Researcher: Which surface does this binder cover? The target is an inositol monophosphatase family protein from Enterobacteriaceae, possibly a single domain of it, and the binder is a 94-residue minibinder.

Target: EALQARYRLACELAKAGAELAFEYYQQREALTVDHKGDDLQDVVSVADKRVEAFVKQRIQSAIPEDGFLGEESGARLSDARVLWVVDPIDGTSCFLNGLHTWCLSLAIVADGEPVIGVVYDPNHRELFHALRG

Starting binder: MKRRYKIFLLYFDSNGSASFELVRESIDEDELDEVLDDLAEEIKEAARSSGFRLVGSSLIKFPGIIIFALKFRSEDGSKRFAIMIIVIELEDSS

This is the structural model for those sequences.
Amino acid sequence: EALQARYRLACELAKAGAELAFEYYQQREALTVDHKGDDLQDVVSVADKRVEAFVKQRIQSAIPEDGFLGEESGARLSDARVLWVVDPIDGTSCFLNGLHTWCLSLAIVADGEPVIGVVYDPNHRELFHALRG
Amino acid sequence: MKRRYKIFLLYFDSNGSASFELVRESIDEDELDEVLDDLAEEIKEAARSSGFRLVGSSLIKFPGIIIFALKFRSEDGSKRFAIMIIVIELEDSS
Repeated sequence: EALQARYRLACELAKAGAELAFEYYQQREALTVDHKGDDLQDVVSVADKRVEAFVKQRIQSAIPEDGFLGEESGARLSDARVLWVVDPIDGTSCFLNGLHTWCLSLAIVADGEPVIGVVYDPNHRELFHALRG
Repeated sequence: MKRRYKIFLLYFDSNGSASFELVRESIDEDELDEVLDDLAEEIKEAARSSGFRLVGSSLIKFPGIIIFALKFRSEDGSKRFAIMIIVIELEDSS
């Protein structure tokens, strides 16, 4: 079913996107050790943009009819029946402070109702996912 | 013009159990923050009473959609679950 394909893609993208963000998290540790703290905000800003762009591009490539909501892309992409909502570095305060509680959150809303939810924590390699029905 | 919202709860654990539940059918925008805060606190307290600790949270707001995710782990670390609170604006028809 088409919804099942979206579900698989959502899980794949949550993992891949969060692992990309994790690479930036590791850069944070290196900058802290080298006393380059001024660059930490730049790393977070780049991480958000890169992960969102990665996820958005993959969705548009695979399912061009679906809409997308991301912090960098703005509030509205279209009046699409199926809408992807993504927060690529959920828990920015935790990310900046080196806490292991941040994660990537993704939801898919169809006709005004959530049908898929995914949370991936790359620090603990934990994937939470659900498809309605 | 007043905006109204519906609120869904998505529950999923590390064992593959999941549920989707509409928990509020129509909330005025004036009440949304309080209702969302109260719901989140109720979830946290229920989890704590069941031996779970909050180990992660997230909040992202877009026009017409809010996602608030909460991640929990049992005290011994063996059990894990997440709650996603999804707020969606209802379309007003005039």

Modeller: Its five strands cover a largely hydrophobic face of the target's sheet, including V85, P114, V119 and F128, bordered by acidic D87, D90, E113 and E126. All structures and outcomes here are computed, and no binding has been measured. Each candidate is compared with the best design so far, and its changes carry forward only if it does better.

Researcher: Imagine the binder with K6L/S58Y/F62W. How would its affinity compare?

Modeller: Predicted affinity is far lower. Originally, binder K6 hydrogen-bonds to the target's G112 backbone, S58 bonds to target D90, and F62 rests against target L69, G70 and V85. Leucine cannot make lysine's bond, and the larger rings may crowd the interface, but no reliable pose emerges to check this.

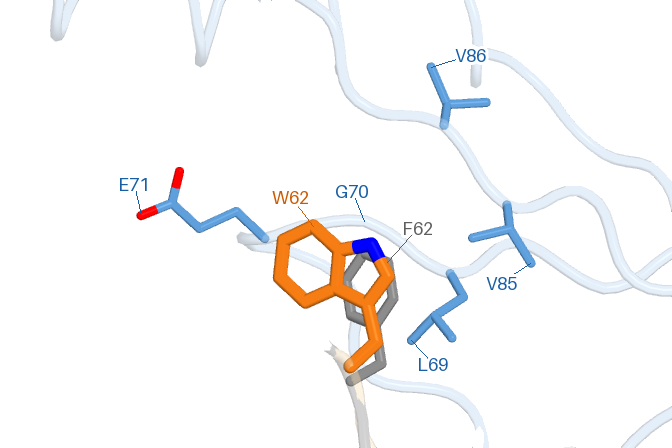
F62W near target L69, G70 and V85, with the old side chain gray, the new one orange and target residues blue. These views use one predicted model apiece and draw its polar contacts as dashes; the discussion ignores those that don't recur across predictions.

Researcher: What's the likely effect of S14R/F62L?

Modeller: A predicted loss in binding. The loop residue R14 gains a salt bridge to target E126 and a backbone bond to H129, while L62 trades contact with target V85 for E71. Losing that hydrophobic contact may outweigh the gains, though neither change is tested alone.

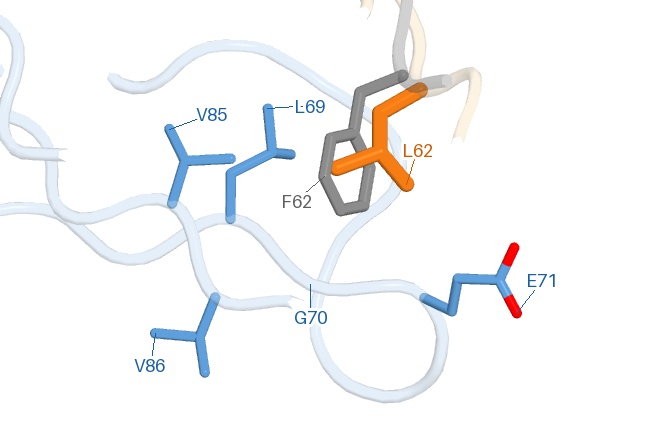
F62L beside target L69, G70, E71 and V85.

Researcher: Can S57R/M84Y be regarded as beneficial?

Modeller: No, it is predicted to be severely detrimental. Binder S57 only grazes target D90 and G91, and M84 lies loosely over the target's strands around A107 and V119. The bulkier replacements may not fit, but there is no trustworthy pose to inspect.

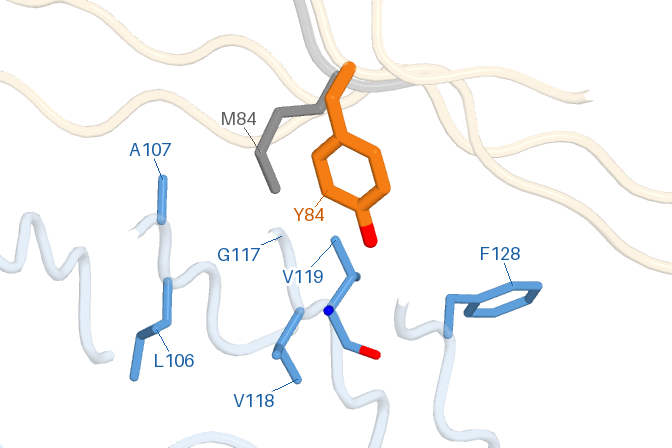
M84Y laid onto the earlier design's pose, near target L106, A107, V118 and V119.

Researcher: Does F12S/R80H reduce binding?

Modeller: Yes, modelled binding falls. On strand 1, serine gives up the ring's contacts with target G117 and V119, though it bonds to the H129 backbone. On strand 5, histidine replaces the salt bridge to target E126 with a hydrogen bond. Either could contribute.

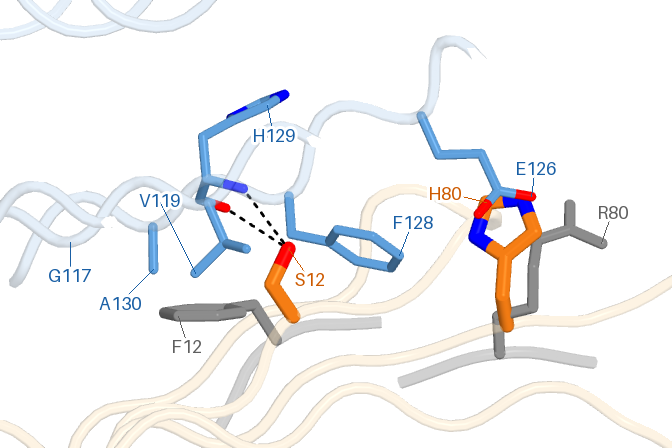
F12S and R80H with target V119, E126, F128 and H129.

Researcher: How would affinity compare with K6R/I67M?

Modeller: It is predicted to be higher, so both changes carry forward. Binder R6 keeps the bond to the target's G112 backbone and adds a salt bridge to E113. On strand 4, the longer, flexible M67 retains target V85 and also reaches S105. Both plausibly help.

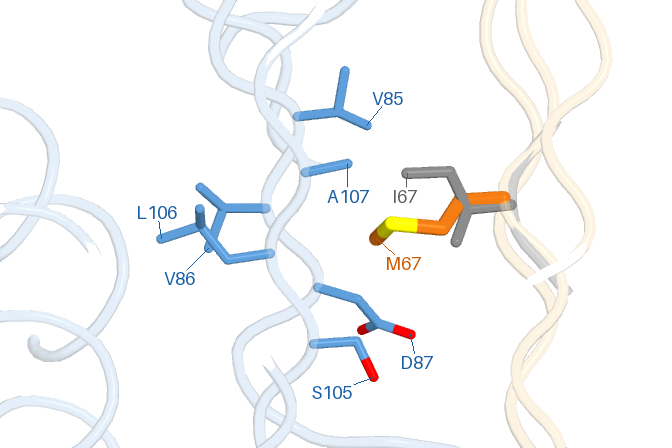
I67M near target V85 and S105.

Researcher: What should we expect from F12A/I65V?

Modeller: A large predicted loss. Alanine at 12 touches target F128 and H129 but no longer G117 or V119, while valine at 65 keeps isoleucine's partners, target L69 and V85. Both changes remove hydrophobic bulk, which may loosen the fit here.

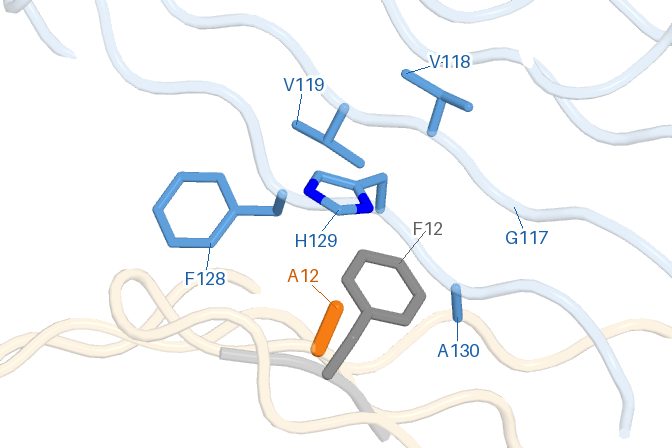
F12A near target G117, V119, F128 and H129.

Researcher: Is S58K/M67R/R80Y beneficial for engaging the target?

Modeller: No, the prediction is far worse, with no dependable pose. Binder S58 sat against target D90, M67 against V85 and S105, and R80 paired with E126. Burying arginine's charge beside a valine could be costly, but the cause is unresolved.

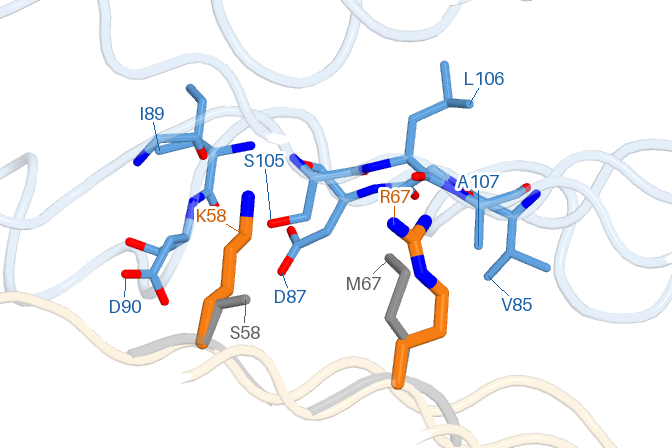
M67R and S58K laid onto the earlier design's pose, near target V85, D90 and S105.

Researcher: Does F8H/F62L/I88L weaken binding?

Modeller: No, predicted binding holds, though without a gain the changes are set aside. Binder H8 keeps target P114 but loses E113, and L88 keeps V109 while exchanging G112 and E113 for P114. L62 again loses target V85, so that contact looks dispensable here, which weakens it as an explanation for the S14R/F62L result.

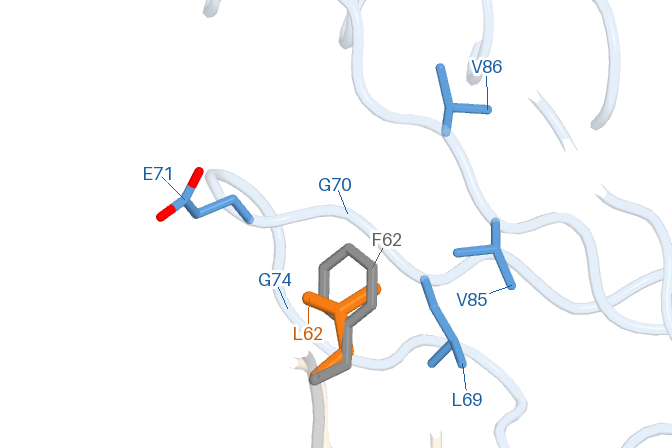
F62L near target L69, G70 and V85.

Researcher: Picture a version differing only by S58G/M84Q. How does it compare?

Modeller: Its computed affinity is higher, and it becomes the best design so far. Where binder S58 simply touched target D90, glycine makes a backbone hydrogen bond. Q84 replaces methionine's loose fit with bonds to target S105 and the L106 and V118 backbones, and lies against V119. An amide suits such exposed polar groups, but the pair shares the credit.

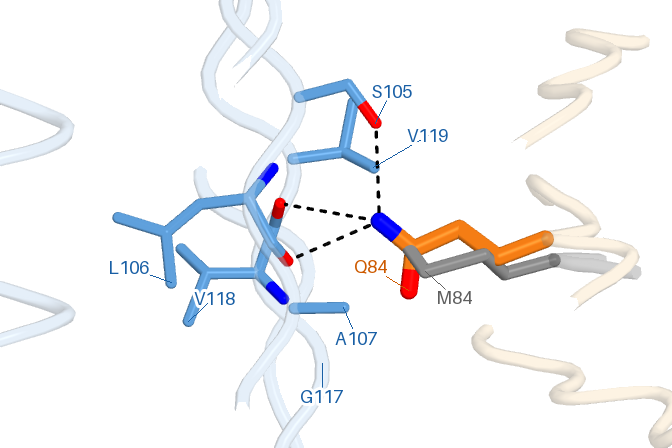
M84Q among target S105, L106, V118 and V119.

Researcher: What's the likely effect of F8V/I65R/R73H?

Modeller: A steep drop in predicted binding. Binder R65 leaves the hydrophobic target residues L69 and V85 for salt bridges with E71 and D87, and the pose shifts. V8 loses target E113, and H73 loses the hydrogen bond to target H124. The new charge pairs seemingly cannot repay the disrupted packing.

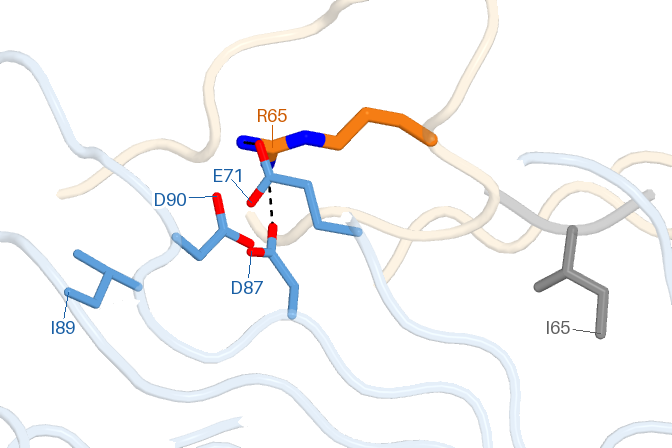
I65R near target E71 and D87, with the old binder laid onto the new pose.

Researcher: Would L10S/A82I/I88N help?

Modeller: No, it is expected to do substantial harm. Binder S10 loses its hold on target P114, and N88 swaps packing around target V109 for a bond to the G112 backbone. I82 adds target V119 to its F128 contact. Polar side chains probably suit the V109 and P114 patch poorly.

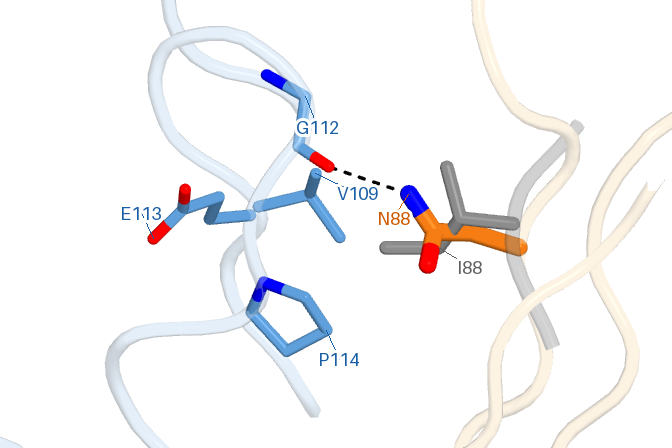
I88N near target V109, G112, E113 and P114.

Researcher: Does F20M/K71Q reduce binding?

Modeller: Yes, in the prediction it does. On strand 2, methionine keeps most of the ring's partners, including target I116 and L131, but loses P114. Neutral Q71 still bonds to the target's T101 backbone but gives up the salt bridge to D121. Either loss could matter.

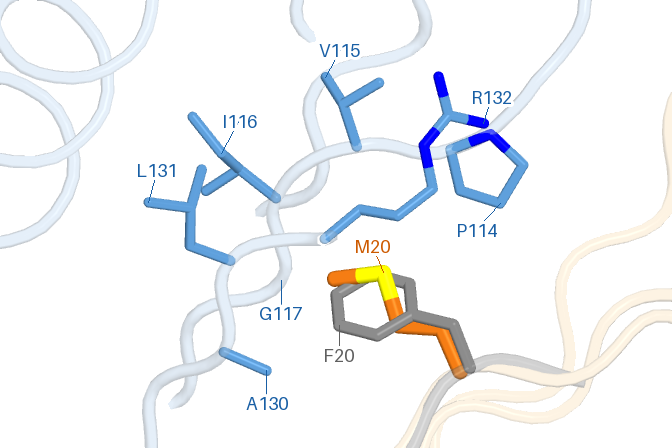
F20M near target P114, I116, L131 and R132.

Researcher: Suppose the only difference is D13E/R80N. What happens to affinity?

Modeller: Modelled affinity is roughly unchanged, so neither is kept. Binder residue 13 only brushes target F128 either way. N80 stays against F128 and hydrogen-bonds to target E126, suggesting that the salt bridge there is replaceable.

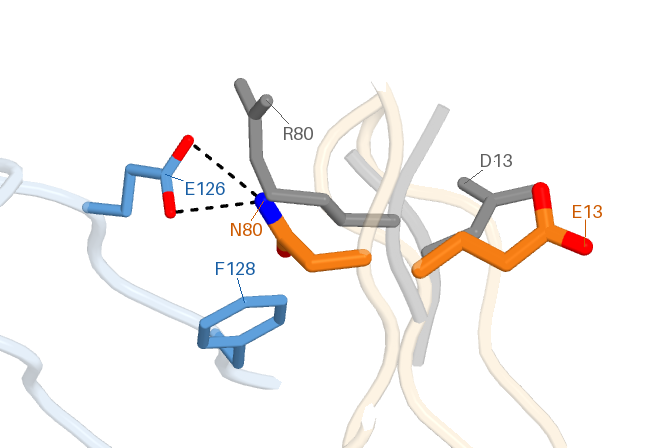
R80N and D13E beside target E126 and F128.

Researcher: What is F8L/F12H likely to do?

Modeller: Predicted binding falls sharply. Binder L8 keeps target P114 but loses E113, and R6 loses its bond to target G112. H12 retains the phenylalanine's contacts and adds a bond to the target's A130 backbone. Burying a polar ring may carry a cost, but the contacts don't account for so large a fall.

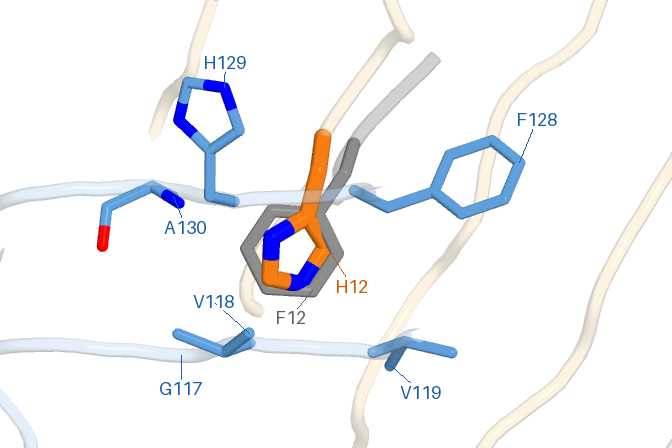
F12H near target G117, F128, H129 and A130.

Researcher: Can G56V/M67V/A69R be counted as beneficial?

Modeller: No, the computed outcome is much worse, and no convincing pose forms. Binder G56 and A69 sat lightly by target T101 and S105, respectively, where these larger residues may clash. Valine is also probably too short to match M67's reach across target V85, V86, S105 and L106.

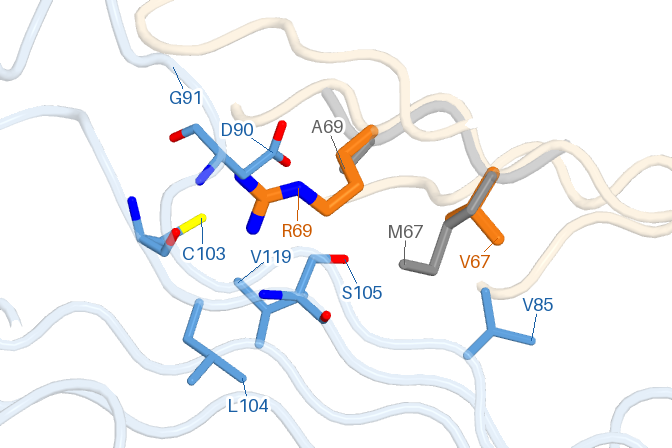
M67V and A69R laid onto the earlier design's pose, near target V85, D90 and S105.

Researcher: Does A82V/Q84M cost any binding?

Modeller: No, predicted binding stays about level, and the best design so far stands. Binder M84 forfeits glutamine's hydrogen bonds, while V82 adds target V119 to its F128 contact. Either the extra packing compensates, or those bonds matter less than they appear to.

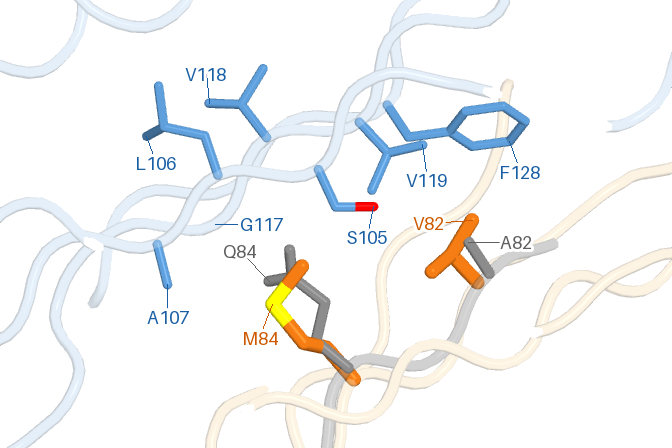
Q84M and A82V near target S105, V118, V119 and F128.

Researcher: How would affinity compare with F12A/S14R/A69T?

Modeller: Higher, by prediction, and all three are kept. Binder A12 loses target G117 but retains F128, H129 and A130. R14, replacing a serine that hardly touched the target, forms a salt bridge with E126 and a backbone bond to H129, and binder D13 now pairs backbone to backbone with H129. T69 gains a hydrogen bond to target S105. F12A and S14R each appeared in losing candidates, so context seems to matter: perhaps alanine lets the strand approach when arginine anchors it, or T69 supplies the gain.

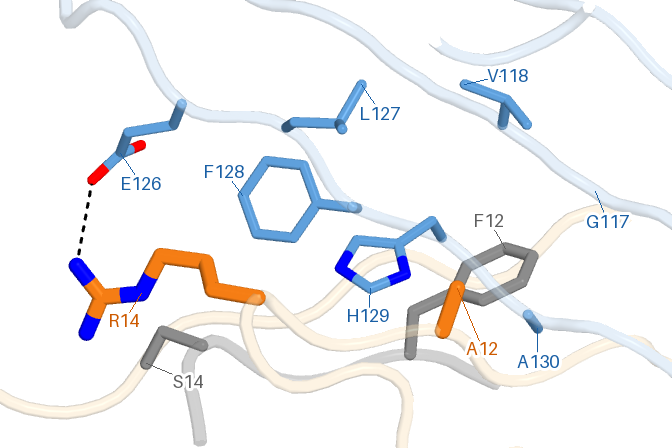
F12A and S14R beside target E126, F128, H129 and A130.

Researcher: Which design is best overall?

Modeller: That one, which carries K6R/F12A/S14R/S58G/I67M/A69T/M84Q. It is predicted to bind far better than the start, with a confidently modelled interface.

Final binder: MKRRYRIFLLYADRNGSASFELVRESIDEDELDEVLDDLAEEIKEAARSSGFRLVGSGLIKFPGIIMFTLKFRSEDGSKRFAIQIIVIELEDSS

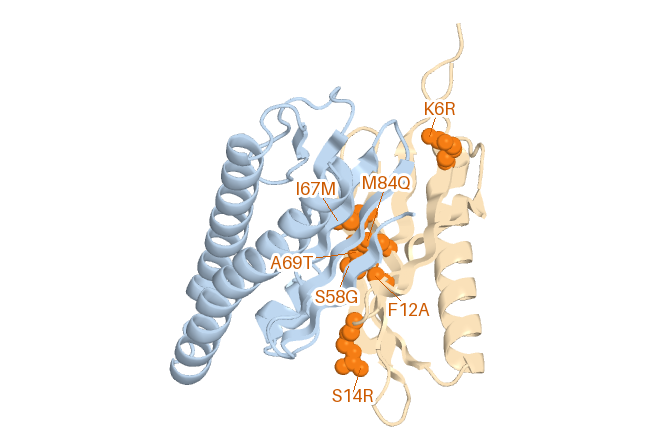
The final complex, with the target pale blue, the binder pale orange and side chains that differ from the start as orange spheres.

Researcher: So what does this target want from a binder?

Modeller: The predictions favor hydrophobic side chains at binder positions 10, 20 and 88 around target V109 and P114, and isoleucine at 65 and methionine at 67 over target V85. Around these, they favor R6, R14 and K71 facing target E113, E126 and D121, glycine at 58 beside target D90, and T69 and Q84 bonding to target S105. Positions 62, 80 and 84 tolerate some substitution, and alanine at 12 succeeds only alongside R14 and T69.

They disfavor polar or charged residues on the hydrophobic patches, and bulky ones at 56 to 58, 69 and 84. Since every candidate combines changes, these preferences are inferences, and a new salt bridge or hydrogen bond does not by itself ensure better predicted binding.